# Nanobody variants against the YubB ferredoxin-like domain-containing protein

The target was the YubB ferredoxin-like domain-containing protein from Bacteroidales.

Target sequence: MANYCDSTYKITGDASELDALIALMRKLEKEKENGTWVGHIVEALHGSSPKHLYMRGWWEELEREKDCIKFRLESAWEPLYETWDFICKKFNTLQAYFIGEEPGCEVFQKRANEEKGWFLDKFYVNACTPDGEYINEYFTDIDEAYRYIERISDTNIITAHQVEALNLTWNEENEDAYIYLHEFKEV

Starting nanobody, numbered sequentially along the chain: QVQLQESGGGLVQPGGSLRLSCAASGFTLSDGMAYWVRQAPEKGLEWVSTIRLRRGRTYYKDSVKGRFTVSRDNAKNTLYLQMNSLKPEDAAQYYCAKELVQPPGRDDDDFPFDYRGQGTQVTVSS

This is the structural model for those sequences.
Amino acid sequence: MANYCDSTYKITGDASELDALIALMRKLEKEKENGTWVGHIVEALHGSSPKHLYMRGWWEELEREKDCIKFRLESAWEPLYETWDFICKKFNTLQAYFIGEEPGCEVFQKRANEEKGWFLDKFYVNACTPDGEYINEYFTDIDEAYRYIERISDTNIITAHQVEALNLTWNEENEDAYIYLHEFKEV
Amino acid sequence: QVQLQESGGGLVQPGGSLRLSCAASGFTLSDGMAYWVRQAPEKGLEWVSTIRLRRGRTYYKDSVKGRFTVSRDNAKNTLYLQMNSLKPEDAAQYYCAKELVQPPGRDDDDFPFDYRGQGTQVTVSS
């Protein structure tokens, strides 16, 4: 099975350019087979599909918010931010921000907008405790993540290696238990 | 004619190493994704690794992380899989694979590639 990356995107810029881009995306949704394929946007704006771009992505939940276009992106392997940067550069003011993950291949990437408070989380705790409780928690600060892990495990945590050791201990206690701490890398 | 040809398989003891090669002809390994997959007897194809050729970014199945490394040599138009610390569960027919076309539809099967080679056998003796 291809590993599909799940991303949330926000594109900001001048309202007229945002309106033009979302109008194109809505038109493609209605008129094209597989109308949410990102390659349709690239072909519409550029006239062809450049060989250097990876375009295996499909948008979902497309919305126009006051100061951005927001959507989810399902894509093969990676968040495709280079392709969205290519799309944005066909306009004068557009800039893409995102957070994307594919845990199976340890893909955790983002581009935050600090001013707007978009995609500020940097750490992700994914766990199933020995008692069977599932945990999915996001944090902006590593110390907050460590303190959370300490609370749920009653174990002193000050390094990522100690989380790895905790994972092994939990797995020995219950073969279905695990705990992972992931970091989103800024691109 | 587009071809991929794997080589470098063989018999190795547990803990040993092998380097697989995948020579491409009829096209250039320069863009998009290339893959290593494997198939053990009576099992389906299993994904092993992916490389984004232009940027060199690599992706690995959890069970091979830290032991396997994919790389390429542009001058030889060849993809490599360096396999270290081999285990009996790594024994399989290994294939390299390439997608050349990025179709608009989502992949309906597990492997989005247009071409693969004939494979090379890796055997790990117990």
């Amino acid at each position: 099975m291809a590993n599909y990356c799940d991303s949330t995107y926000k594109i900001t810029g001048d309202a007229s350019e945002l309106d033009a881009l979302i109008a194109l995306m809505r038109k493609l949704e209605k008129e094209k087979e597989n109308g949410t394929w990102v390659g349709h946007i690239v072909e519409a704006l550029h006239g062809s599909s450049p060989k250097h771009l990876y375009m295996r992505g499909w948008w979902e939940e497309l919305e126009r918010e006051k100061d951005c276009i927001k959507f989810r992106l399902e894509s093969a392997w990676e968040p495709l931010y280079e392709t969205w940067d290519f799309i944005c550069k066909k306009f004068n003011t557009l800039q893409a921000y995102f957070i994307g993950e594919e845990p199976g291949c340890e893909v955790f990437q983002k581009r935050a907008n600090e001013e707007k408070g978009w995609f500020l989380d940097k750490f992700y705790v994914n766990a199933c405790t020995p008692d069977g409780e599932y945990i999915n928690e996001y944090f902006t600060d590593i110390d907050e993540a460590y303190r959370y892990i300490e609370r749920i495990s009653d174990t002193n945590i000050i390094t990522a290696h100690q989380v790895e050791a905790l994972n092994l201990t939990w797995n020995e206690e219950n073969e279905d238990a695990y705990i992972y701490l992931h970091e989103f890398k800024e691109v | 004619q587009v071809q991929l040809q794997e080589s470098g398989g063989g018999l190795v003891q547990p803990g040993g190493s092998l380097r697989l090669s995948c020579a491409a002809s009829g096209f250039t390994l320069s863009d998009g994704m290339a893959y290593w997959v494997r198939q053990a007897p009576e099992k389906g194809l299993e994904w092993v690794s992916t490389i984004r050729l232009r940027r060199g970014r690599t992706y690995y199945k959890d069970s091979v992380k830290g032991r396997f490394t994919v790389s390429r040599d542009n001058a030889k138009n060849t993809l490599y899989l360096q396999m270290n610390s081999l285990k009996p569960e790594d024994a399989a027919q290994y294939y390299c694979a390439k997608e050349l076309v990025q179709p608009p539809g989502r992949d309906d099967d597990d492997f989005p590639f247009d071409y693969r080679g004939q494979g090379t056998q890796v055997t790990v003796s117990s």

All structures and outcomes here were computed by structure prediction, and binding was never measured.

## M33->I/D107->Y

In the starting nanobody, M33 of CDR1 lay against target Y54 and W77, and the backbone of D107 in CDR3 hydrogen-bonded to target Y4. The double mutant was predicted to bind far more weakly. It could not be placed reliably on the target, and neither mutation could be blamed alone.

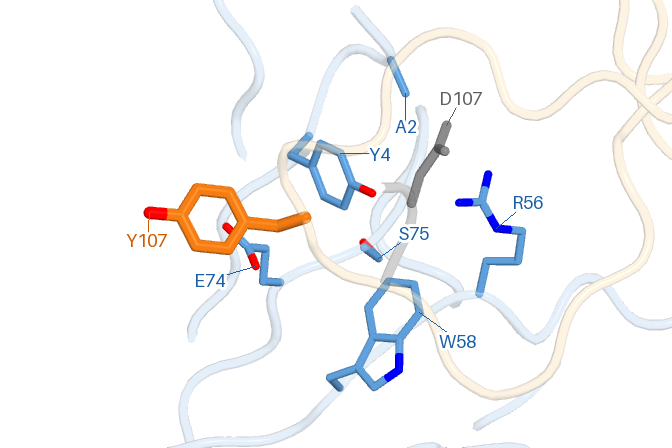
D107->Y overlaid on the earlier pose near target Y4, R56 and W58, with the old side chain gray, the new one orange and target residues blue. These views use one predicted model apiece and draw its polar contacts as dashes; only those that persist from model to model count as bonds in the text.

## R106->W

R106 in CDR3 rested on target W58 and formed salt bridges with E60 and E74. Tryptophan here was expected to give a much weaker binder. No dependable pose emerged, but a bulky neutral ring probably could not replace a flexible cation beside two carboxylates.

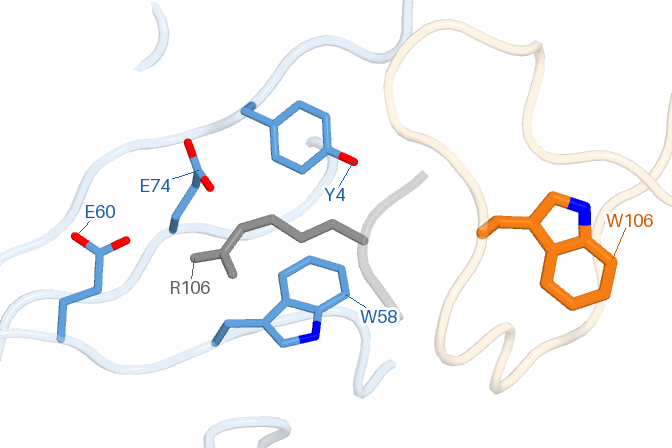
R106->W overlaid on the earlier pose beside target W58, E60 and E74.

## Y35->F/G105->R

Binder Y35 contacted target W77, while G105 only grazed target N34 and W58. Predicted binding was far weaker, with no well-defined complex. Either the missing hydroxyl or the large new side chain in CDR3 could have been responsible.

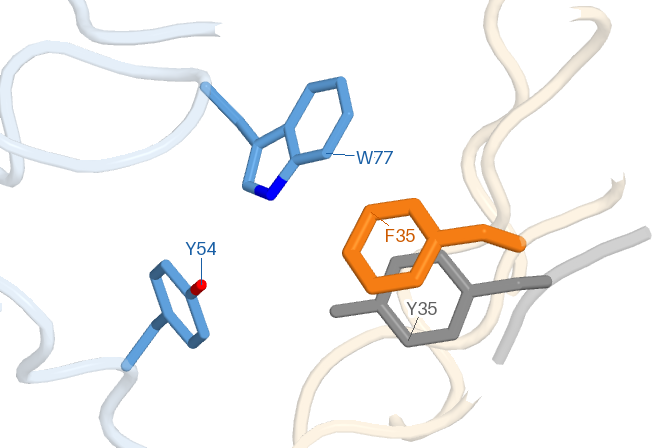
Y35->F beside target Y54 and W77.

## D31->E/Q102->F

Binder D31 sat against target K51 and H52; Q102 touched target Y54 and hydrogen-bonded to the backbone of L53 and M55. This mutant was expected to be a far weaker binder, and its placement was uncertain. Phenylalanine cannot make glutamine's hydrogen bonds, a plausible cause that the pair did not isolate.

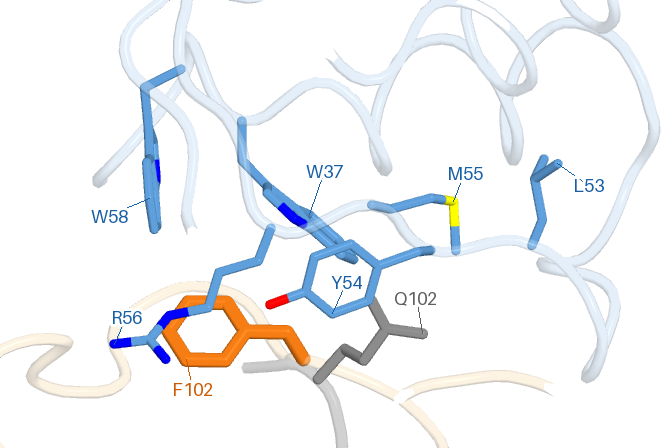
Q102->F near target L53, Y54 and M55.

## M33->Y/Y35->W

Both CDR1 residues touched target W77, and M33 also reached target Y54. With larger aromatics at both positions, the nanobody was predicted to bind more weakly. Crowding around W77 seemed possible, though there was no trustworthy pose to show it.

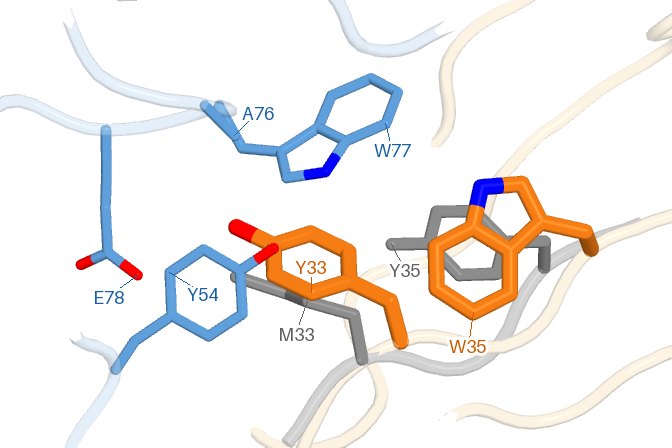
M33->Y/Y35->W around target Y54, W77 and E78.

## R52->Y/P104->I

R52 in CDR2 formed salt bridges with target E78 and E82. P104 in CDR3 nestled against target W37 and H40, its backbone hydrogen-bonded to W58. Much weaker binding was predicted, and the model settled on no clear arrangement. The lost charge, a looser CDR3 or both may have mattered.

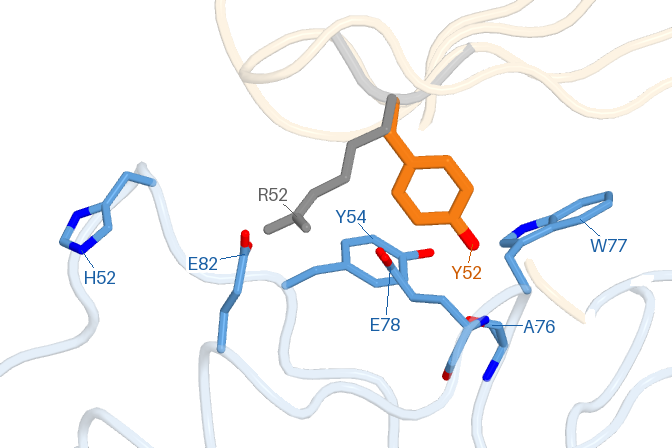
R52->Y overlaid on the earlier pose near target E78 and E82.

## T50->I/P112->E

Binder T50 bordered target W77, and P112 lay against target R56. The mutant was expected to be a far weaker binder. Without a reliable complex, I could not tell whether isoleucine was too large or CDR3 needed its proline.

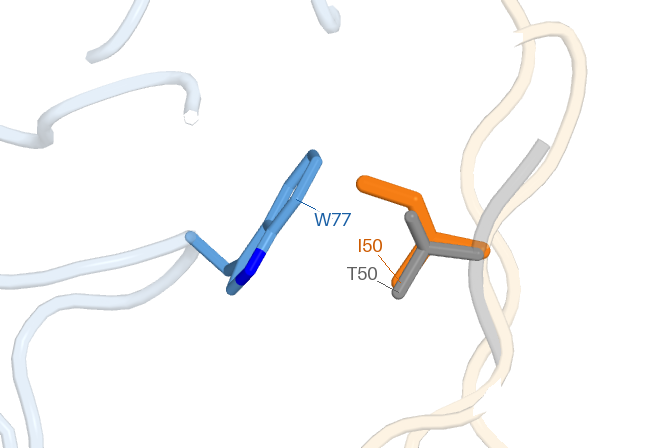
T50->I overlaid on the earlier pose beside target W77.

## Y35->Q

This mutation changed only the CDR1 tyrosine lying against target W77. It was enough to make predicted binding far weaker and leave the pose unresolved. Glutamine can still hydrogen-bond, so the position probably needed tyrosine's ring or its reach.

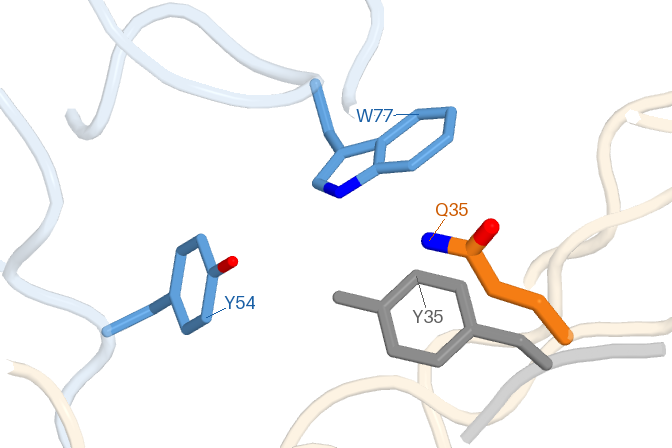
Y35->Q next to target Y54 and W77.

## E99->T/D110->Y

Binder E99 hydrogen-bonded to target Y54 and paired with R56, while D110 held the target's N-terminal M1 and A2. Replacing both gave a mutant predicted to bind much more weakly, with no credible pose. Removing two CDR3 carboxylates likely cost polar contacts, although their shares could not be separated.

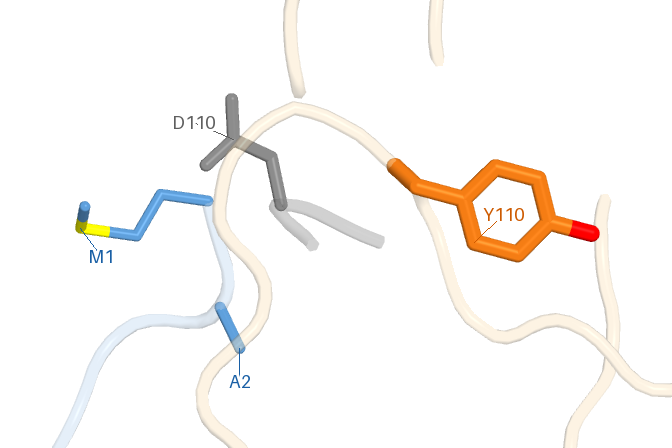
D110->Y overlaid on the earlier pose by target M1 and A2.

## T50->A/Y59->F

Both CDR2 residues touched target W77, and Y59 also met target C105. Predicted binding was about the same, so the starting sequence remained the working design. Alanine and phenylalanine kept those contacts, suggesting that neither hydroxyl was essential in this setting. Elsewhere, binder E99 lost its salt bridge to target R56.

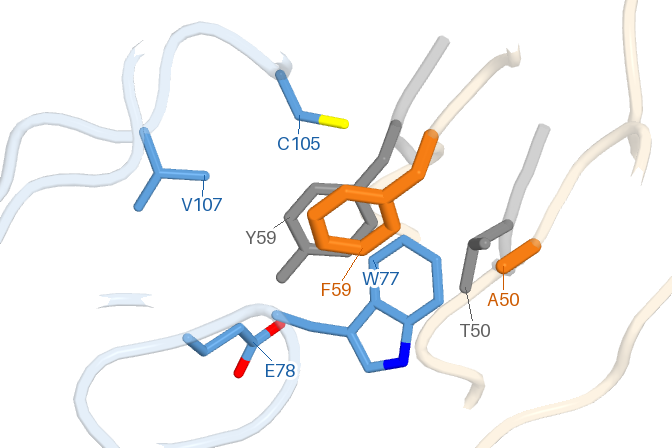
T50->A/Y59->F near target W77 and C105.

## P103->T/G105->S

These CDR3 residues only brushed the target, P103 at W37 and W58, and G105 at N34 and W58. The mutant was predicted to bind more tightly and became the working design.

The backbones of T103 and S105 now hydrogen-bonded to target W37 and R56, respectively, so the pair may have helped the loop seat itself. Binder R55 also came against target E82, while E99 lost its hydrogen bond to target Y54 and R106 its salt bridge to target E60.

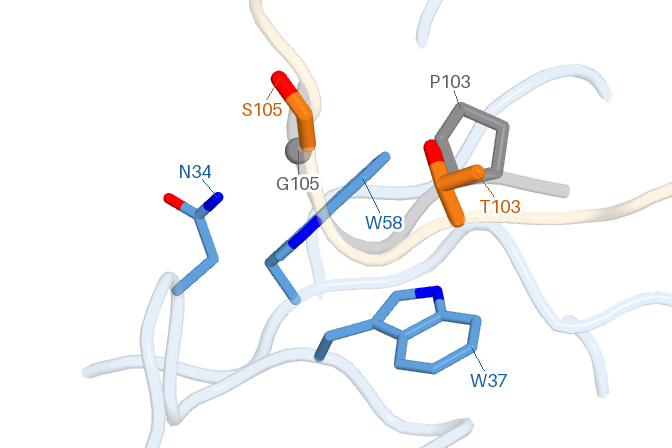
P103->T/G105->S near target N34, W37 and W58.

## R52->K/R57->W

In CDR2, R52 paired with target E78 and E82, and R57 hydrogen-bonded to the backbone of target E106. A stronger binder was expected, and both mutations were carried forward.

K52 kept both salt bridges, W57 lay against target Y81, and binder R55 gained a hydrogen bond to that tyrosine. Aromatic packing on this helical residue was an appealing explanation, but neither mutation was tested alone.

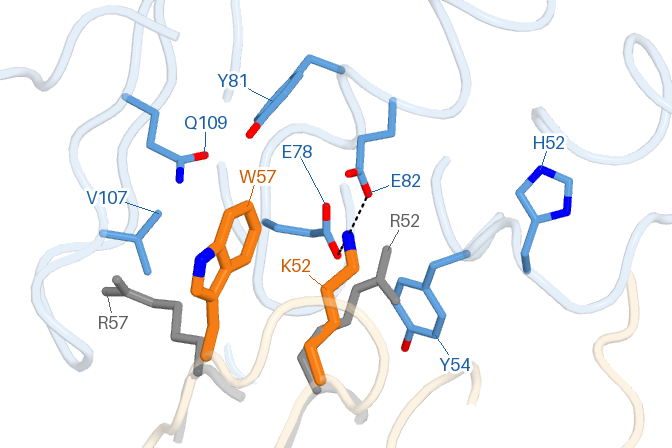
R52->K/R57->W beside target E78, Y81 and E82.

## Q102->M/R106->K

Binder Q102 still hydrogen-bonded to the backbone of target L53 and M55, and R106 engaged target W58 and E74. The mutant was predicted to bind far more weakly than the working design.

K106 retained both partners, whereas M102 touched target Y54, M55 and R56 without the hydrogen bonds. Binder P104 also lost a backbone bond to target N34. I suspected the missing glutamine amide, though lysine may have contributed.

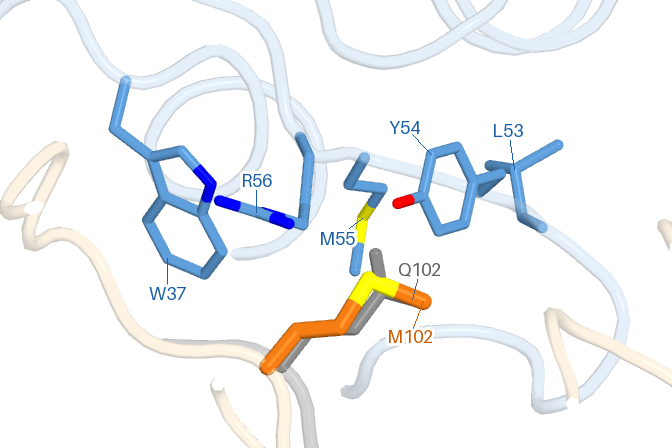
Q102->M alongside target L53, Y54, M55 and R56.

## Y35->F/K52->T

Binder Y35 leaned on target W77, and K52 bridged to target E78 and E82. This combination was expected to be a much weaker binder and could not be positioned with confidence. Both mutants containing Y35->F had fared badly, which hinted at a role for the hydroxyl without proving one.

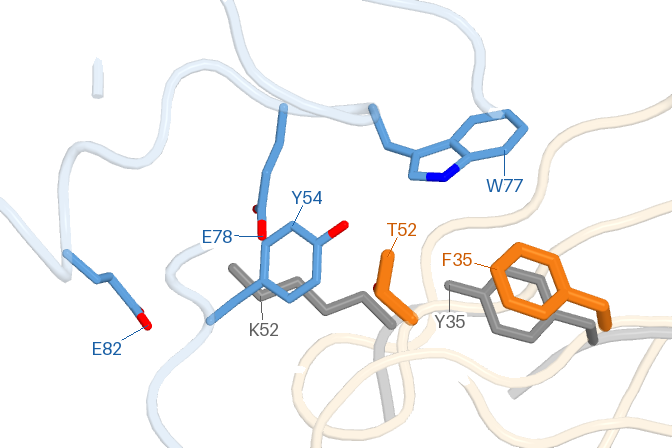
Y35->F/K52->T near target W77, E78 and E82.

## K52->N

Here the CDR2 lysine paired with target E78 and E82 was replaced on its own. Tighter binding was predicted, and N52 entered the working design.

Asparagine traded the salt bridges for a hydrogen bond to target E78. Binder M33 and W57 now touched that glutamate too, and Y59 hydrogen-bonded to it. The shorter amide probably let its neighbours close around E78, outweighing the lost charge.

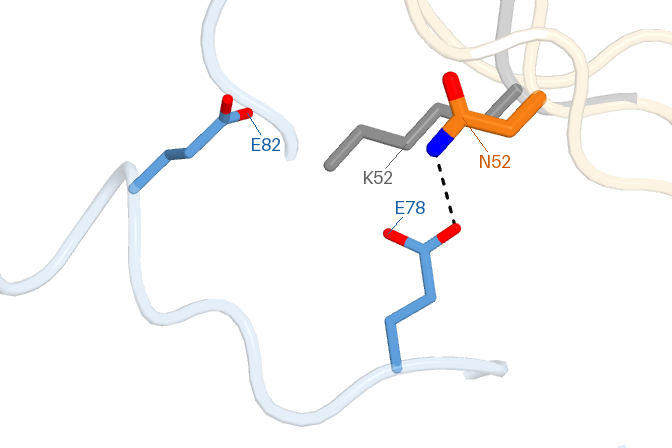
K52->N facing target E78 and E82.

## D31->G/T50->V

Binder D31 lay against target K51 and H52, and T50 against target W77. The mutant was expected to be a stronger binder, so both mutations were kept.

G31 only skimmed target H52, while V50 stayed on W77. Binder Y35 gained a hydrogen bond to target W77, and binder R54 a salt bridge to target E82. Valine, shaped like threonine but nonpolar, may have suited the indole better, or glycine may have let the loops adjust.

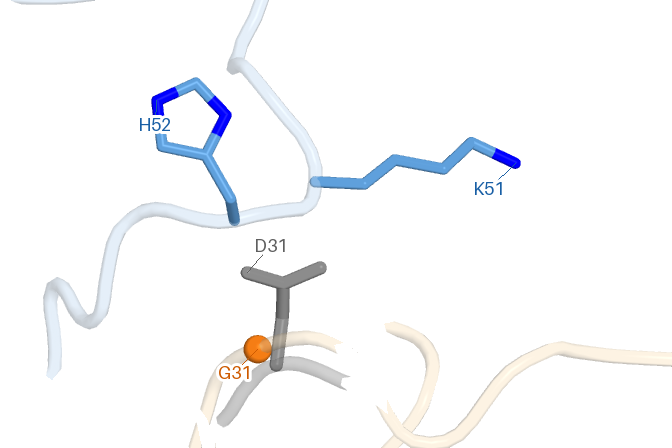
D31->G beside target K51 and H52.

## P104->N

Binder P104 fitted against target W37 and H40, with backbone hydrogen bonds to N34 and W58. The asparagine mutant was predicted to bind more weakly and was set aside.

N104 kept the backbone bonds and added a side-chain bond to target N34, but no longer touched H40. Binder R106 regained its salt bridge to target E60, while E99 lost its own to target R56. Proline's packing and rigidity were apparently worth more than the extra hydrogen bond.

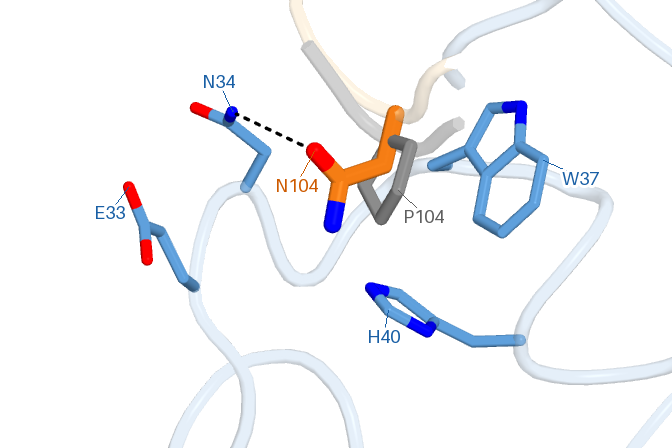
P104->N among target N34, W37 and H40.

## D31->G/T50->V/R52->N/R57->W/P103->T/G105->S

The best design overall combined these mutations. It had a confidently modelled interface and was predicted to bind far more tightly than the start.

Its sequence: QVQLQESGGGLVQPGGSLRLSCAASGFTLSGGMAYWVRQAPEKGLEWVSVINLRRGWTYYKDSVKGRFTVSRDNAKNTLYLQMNSLKPEDAAQYYCAKELVQTPSRDDDDFPFDYRGQGTQVTVSS

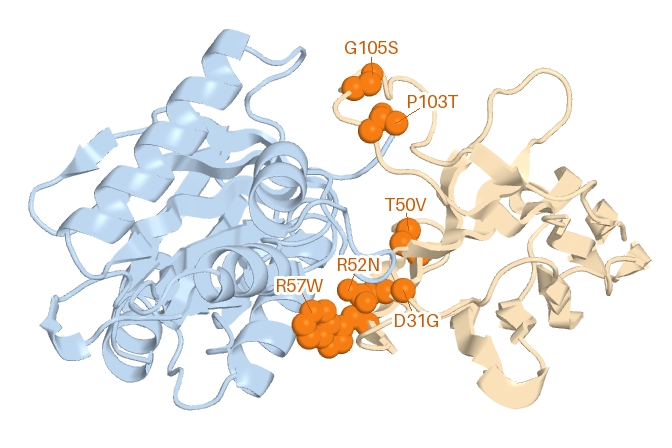
The whole final complex, with the target pale blue, the binder pale orange and side chains that differ from the start as orange spheres.

The predictions favored a largely hydrophobic cradle for target W77, built from binder M33, Y35, W47, V50 and Y59. Tyrosine was preferred at 35 and a compact side chain at 50. Next to this, target E78, Y81 and E82 were best served by a short amide at binder 52, an aromatic at 57 and arginines at 54 and 55. A positive charge at 52 was unnecessary despite the acidic surroundings.

In CDR3, the favored design used Q102 to hydrogen-bond to the target backbone and P104, flanked by small polar residues, to cover target W37 and H40. Binder R106 met target W58 and E74, while the acidic E99 and D108, along with P112, surrounded target R56.

The predictions argued most directly against Y35->Q, P104->N and R106->W. With less certainty, because the mutations came in pairs, they also discouraged enlarging the residues around target W77, removing the hydroxyl of binder Y35, and giving up the Q102 amide or the CDR3 carboxylates.